# Nanobody mutations against a cyanobacterial XRE family regulator

The target is an XRE family transcriptional regulator from Cyanophyceae, possibly a single domain of it.

Target sequence: MSLKTKRLIDNNPQTNEYRIDALSEKPLEPLEYCQRWLEMSPDERGYRKACIAALAEATGLSERTIGNWGQNFERRPNYVVHILRMADMLNQIRKIVLPPDYPQK

The site spans helical target residues R36, W37, K95 and I96, the loop carrying E39, and a proline-rich tail from L98 onward.

Starting nanobody: QVQLVESGGGLVQPGGSLRLSCAASGRNLFSSEFNWVRQPPGKGLEWVSGILIDINIATYADSVEGRFTIIRDNDKKMVYLQMTSLKTEDTAVYYCARTGGLTGKLSEEGQGTQVTVSS

Modelled complex:
Amino acid sequence: MSLKTKRLIDNNPQTNEYRIDALSEKPLEPLEYCQRWLEMSPDERGYRKACIAALAEATGLSERTIGNWGQNFERRPNYVVHILRMADMLNQIRKIVLPPDYPQK
Amino acid sequence: QVQLVESGGGLVQPGGSLRLSCAASGRNLFSSEFNWVRQPPGKGLEWVSGILIDINIATYADSVEGRFTIIRDNDKKMVYLQMTSLKTEDTAVYYCARTGGLTGKLSEEGQGTQVTVSS
């Protein structure tokens, strides 16, 4: 895999211009983080369990701790939403710098 | 589920231009990267370009940089590939593909659209 085949380009005459300063620094609620990064429908069996696992991975907190935040994680500590925004930003950066894998046809 | 439909392929002369379209349908796609990959005759898949539609960041393979532009229109749920200065080696079936979540693997891909660059 070569990172030299990727570069940042945002001067697109057909759409909005982007910049690194356009990345959101707003707090990100746990449920919103899960909506953005889990490839499951919220209606699927096991969605809450998957959310807890993803939040544990993003925050470093135990699944038991996260499980105690209420059905929609509303009782999370205030600092968590900032950690989740940072995790969201890192997830997006990783996608920028790594090309996708694809199967041979 | 996300469904992708490509269109806009055709026959064009070297030096010409063509715009491919990818219509996406389905749930909220903000964390998605949409990619154009191509398969030249008798060869495997080759990644061409990708775009993170949330923050509008585009990336390109060295072979197409400066000639191709990937474009998003989030309101219409469209991704385009504007191709210019086309060469015979750009001849391929072009596929639109999505990577969602944290994986680098393609989650969905369309049926493909043929681009032929020939005199």

None of these binders has been made or assayed; all structures and binding effects are predictions. Numbering is sequential rather than by an antibody scheme, and residues belong to the binder unless marked as the target's. Each round is compared with the incumbent, the best design so far.

## Round 1: S107Y

Q: What happens when S107 becomes tyrosine?

A: S107Y is predicted to bind worse. Serine only grazes target E39, and the mutant cannot be placed reliably. The ring may be too bulky, but there are no dependable contacts to confirm it.

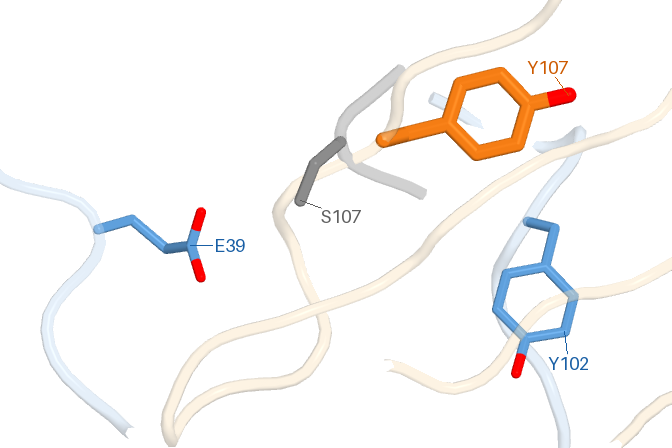
S107Y near target E39 and Y102, with the old side chain gray, the new one orange and target residues blue. In every panel, a dashed line is a polar contact in that particular model; a bond that most other predictions lack is treated as absent in the text.

## Round 2: G104N

Q: How does asparagine compare with glycine at 104?

A: Predicted affinity is higher, and G104N enters the incumbent. The backbone hydrogen bond with target D101 survives, while the new side chain bonds to the backbone of target P99, probably securing the tail. L45 and T103 also gain backbone hydrogen bonds, though S31 loses one.

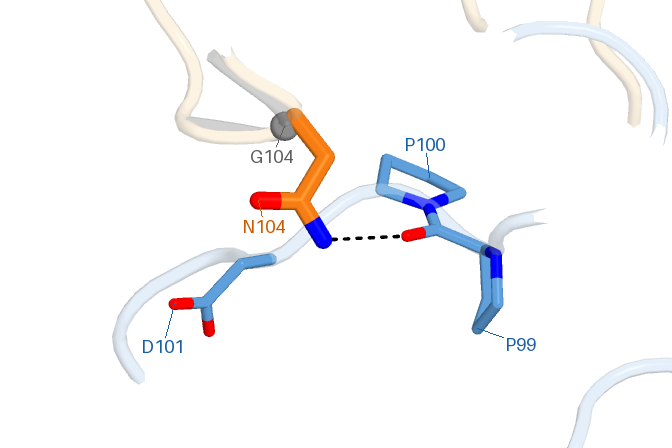
G104N beside target P99, P100 and D101.

## Round 3: N35V+N56I

Q: What if two asparagines turn hydrophobic?

A: N35V+N56I has lower predicted affinity. Before and after, position 35 only brushes target P100, and 56 skims target D10, N16 and Y18. T99 gains a hydrogen bond to target K95, so the contacts leave the decline unexplained.

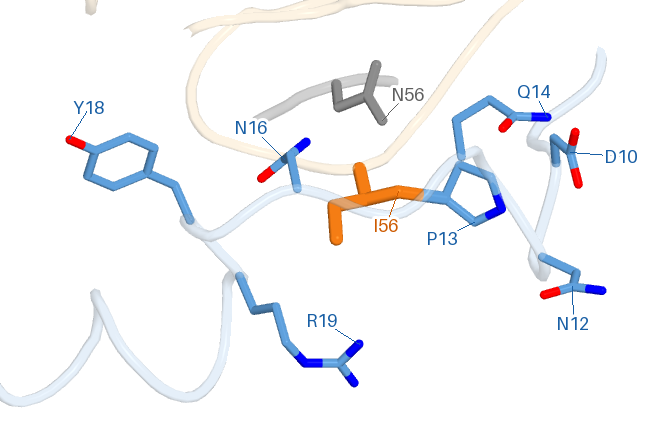
N56I near target D10, N16, Y18 and R19.

## Round 4: L52M

Q: Does methionine at 52 change anything?

A: L52M is predicted to bind about as well, so leucine stays. Both rest against target K95 and I96. Methionine also reaches target Q92, and E33 gains a salt bridge to target K4, without evident benefit.

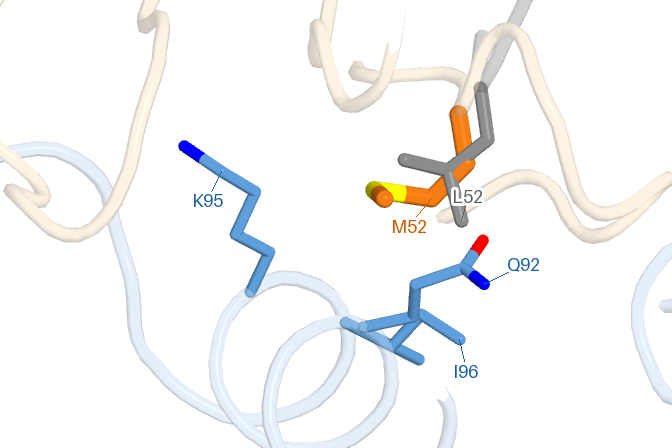
L52M with target Q92, K95 and I96.

## Round 5: N28T+D54Y

Q: How do threonine at 28 and tyrosine at 54 fare?

A: The pair is predicted to bind worse. D54 forms a salt bridge with target R36 and a hydrogen bond with target Q92; tyrosine merely leans on that arginine. Position 28 loses a faint contact with target Q35, and S31 releases target R36 and W37. The missing charge pair is a plausible cause, though neither mutation is isolated.

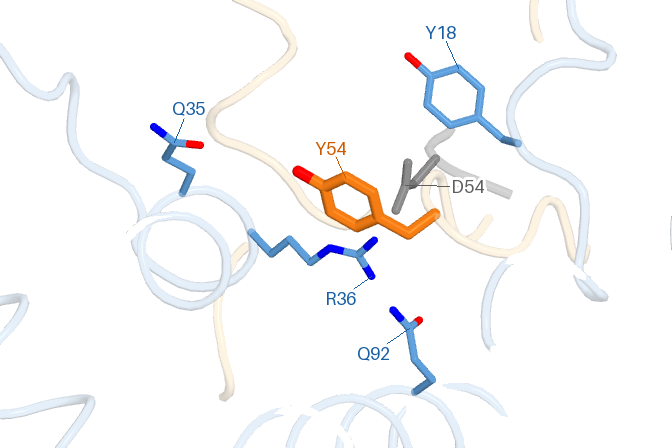
D54Y near target Y18, Q35, R36 and Q92.

## Round 6: I57E+A58E

Q: What do adjacent glutamates do at 57 and 58?

A: They lower predicted affinity. I57 nestles against target L8 and I96, whereas both glutamates only skirt target R7 and L8. A58 has little contact to lose. Trading hydrophobic packing for unpaired charge may explain the drop.

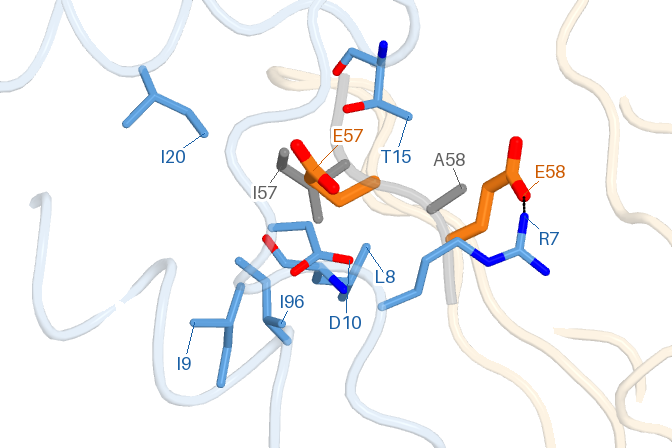
I57E+A58E near target R7, L8 and I96.

## Round 7: D54L+T59I

Q: What follows from leucine at 54 and isoleucine at 59?

A: Predicted affinity is far lower, and no trustworthy complex emerges. In the incumbent, D54 bonds to target R36 and Q92, and T59 lies against target K6. Leucine cannot supply aspartate's polar bonds, although T59I may contribute too.

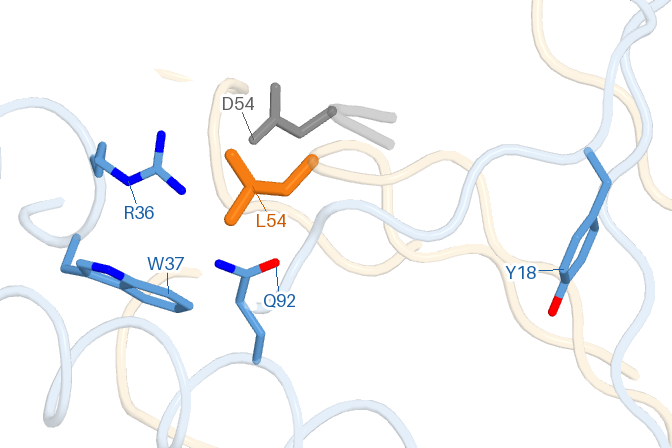
D54L with target Y18, R36, W37 and Q92.

## Round 8: S31T+E33R

Q: What comes of adding a methyl group at 31 and reversing the charge at 33?

A: S31T+E33R is predicted to bind far better and joins G104N in the incumbent. T31 keeps serine's contacts with target R36 and W37, adding packing against that arginine and a backbone hydrogen bond to target K95. Position 33 trades a salt bridge with target K6 for hydrogen bonds to the backbone of target K95 and L98, plus packing on target K95 and P99.

The binder shifts, and L29 settles against target W37, L38 and E39. Arginine can donate bonds to backbone carbonyls where glutamate cannot, which may help, but the credit belongs to the pair.

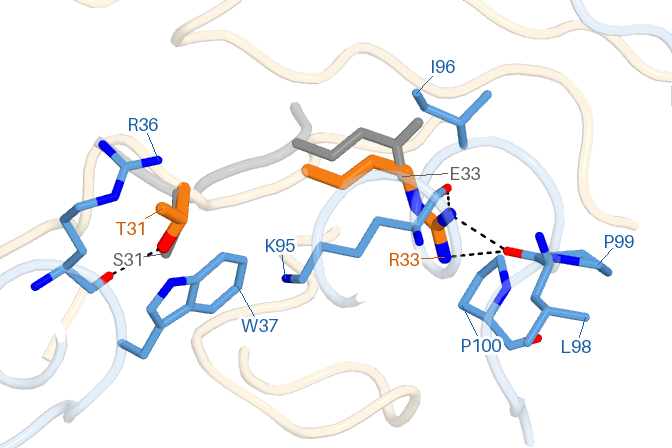
S31T+E33R among target R36, W37, K95, L98 and P99.

## Round 9: D54Q+N56L

Q: How does glutamine at 54 do alongside leucine at 56?

A: This variant is predicted to bind far worse. The salt bridge to target R36 becomes a hydrogen bond. Position 56, previously just touching target E17, now packs against target Y18, while L29 loses its hold on target W37, L38 and E39. The new contacts apparently cannot offset these losses.

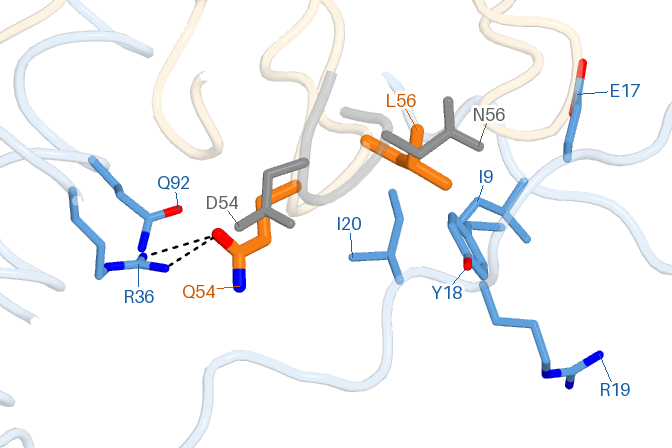
D54Q+N56L near target E17, Y18, R36 and Q92.

## Round 10: T31S+D54F

Q: What if 31 returns to serine while 54 becomes phenylalanine?

A: Predicted affinity is much lower. Serine loses threonine's packing on target R36 and its backbone bond to target K95. Phenylalanine replaces the salt bridge to target R36 with glancing contacts. Either change could be responsible.

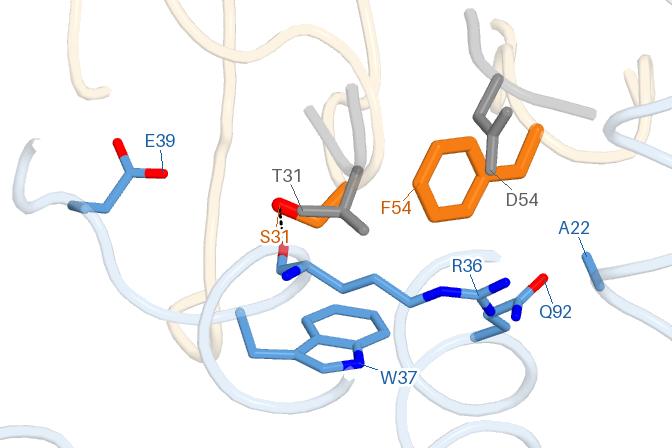
T31S+D54F with target R36, W37 and Q92.

## Round 11: L29E

Q: How does a negative charge affect position 29?

A: L29E is predicted to bind worse. Leucine sits against target W37, L38 and E39, whereas glutamate hardly engages the surface. A nonpolar side chain probably suits this patch better, and target E39 may repel another acid.

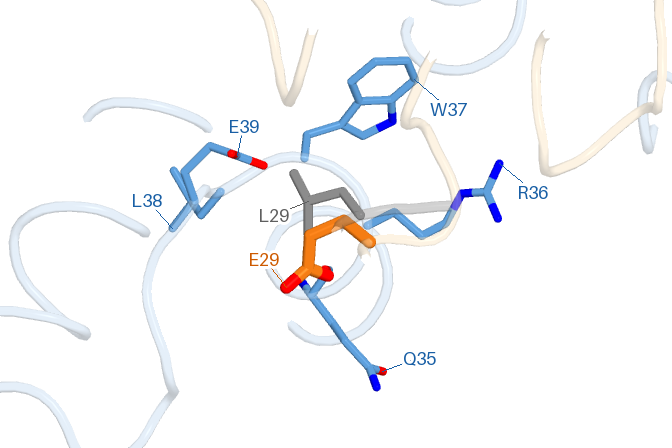
L29E beside target W37, L38 and E39.

## Round 12: S32F

Q: What does an aromatic ring do at 32?

A: With S32F, predicted affinity is far lower. Serine lightly touches target K95; the mutant has no reliable placement. Crowding between the interface residues T31 and R33 is a possible cause.

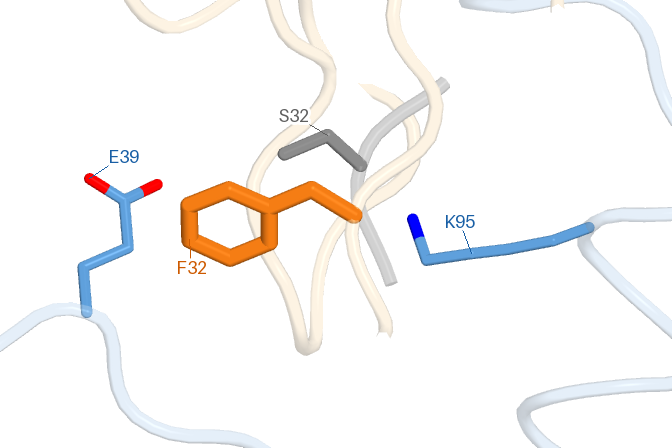
S32F near target E39 and K95.

## Round 13: R27D

Q: What is the effect of reversing the charge at 27?

A: R27D is predicted to bind much worse. Arginine hydrogen-bonds to the backbone of target E39 and M40 and rests on target S41. Aspartate makes no lasting contact, the binder shifts, and L29 loses its packing. A short acid seems unable to replace a long hydrogen-bond donor.

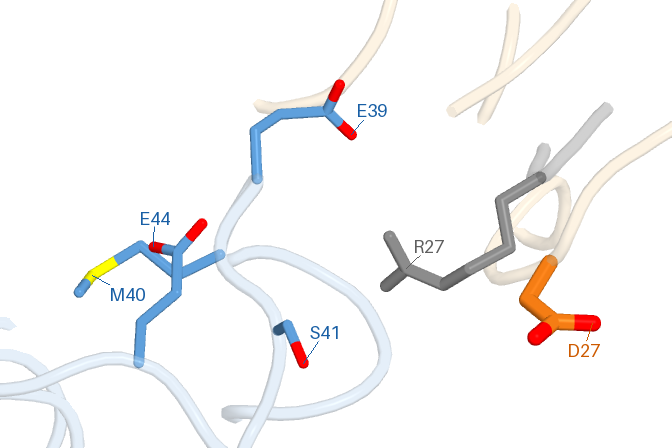
R27D with target E39, M40, S41 and E44.

## Round 14: R27Y+L106K

Q: Where do tyrosine at 27 and lysine at 106 leave the design?

A: Its predicted affinity is lower. Tyrosine contacts target M40 and S41 and hydrogen-bonds to target E44, but arginine's backbone bonds and L29's packing disappear. Position 106 exchanges packing on target P100 and Y102 for a marginal contact with target D101. Both mutations may carry a cost.

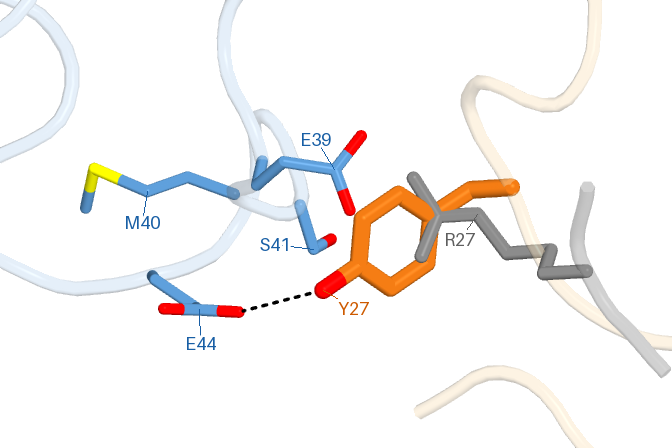
R27Y beside target E39, M40, S41 and E44.

## Round 15: L102I+L106V

Q: What if two leucines become beta-branched residues?

A: L102I+L106V is predicted to bind worse. I102 retains contact with target W37 and adds target N91, while V106 retains target Y102 but loses target P100. Valine's shorter reach may matter, though its effect is not isolated and packing also changes elsewhere.

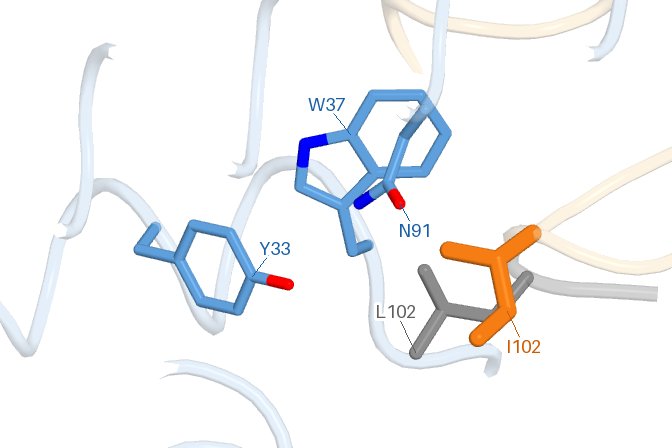
L102I near target Y33, W37 and N91.

## Round 16: F30E+R33K

Q: How do glutamate at 30 and lysine at 33 compare with the incumbent?

A: Predicted affinity is higher, and both mutations are kept. F30 has no persistent target contact, but E30 forms a salt bridge with target R36, alongside D54. K33 preserves the bonds to the backbone of target K95 and L98, while giving up packing on target P99. The added bridge plausibly helps, but neither mutation is tried alone.

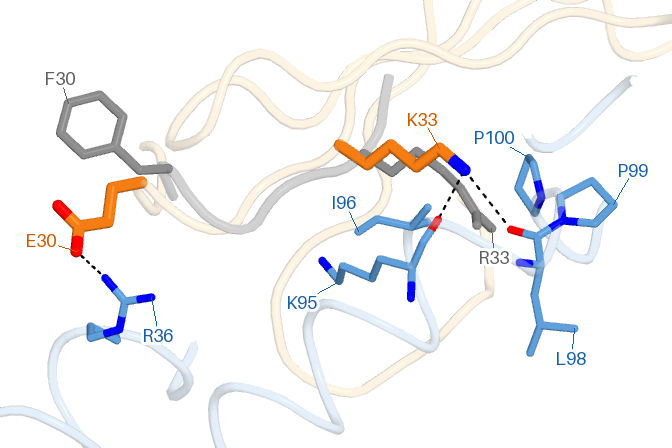
F30E+R33K among target R36, K95, L98 and P99.

## The resulting design

The best design carries F30E+S31T+E33K+G104N. It is predicted to bind far better than the start, with a confidently modelled interface.

Final sequence: QVQLVESGGGLVQPGGSLRLSCAASGRNLETSKFNWVRQPPGKGLEWVSGILIDINIATYADSVEGRFTIIRDNDKKMVYLQMTSLKTEDTAVYYCARTGGLTNKLSEEGQGTQVTVSS

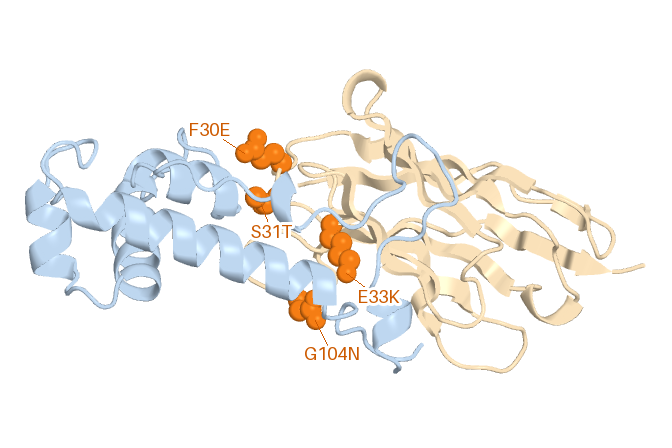
The final complex, with the target pale blue, the binder pale orange and side chains that differ from the start as orange spheres.

## What this target wants

Around target R36, the predictions favor acids at binder positions 30 and 54, with threonine at 31. Along the neighboring stretch from target W37 to S41, they favor leucine at 29 for packing and arginine at 27 for bonds to the backbone.

The target backbone from K95 to P99 appears to reward hydrogen-bond donors: lysine or arginine at binder position 33, and asparagine at 104. Hydrophobic residues complete the modelled interface, with L45, W47 and L106 against the tail, and I57 and leucine or methionine at 52 against target I96.

The predictions disfavor aromatic bulk at 32 or 107 and acids at 27 or 29. Variants replacing D54, I57 or L106 also have lower predicted affinity, although each carries a second mutation, so the case for keeping those residues is less direct.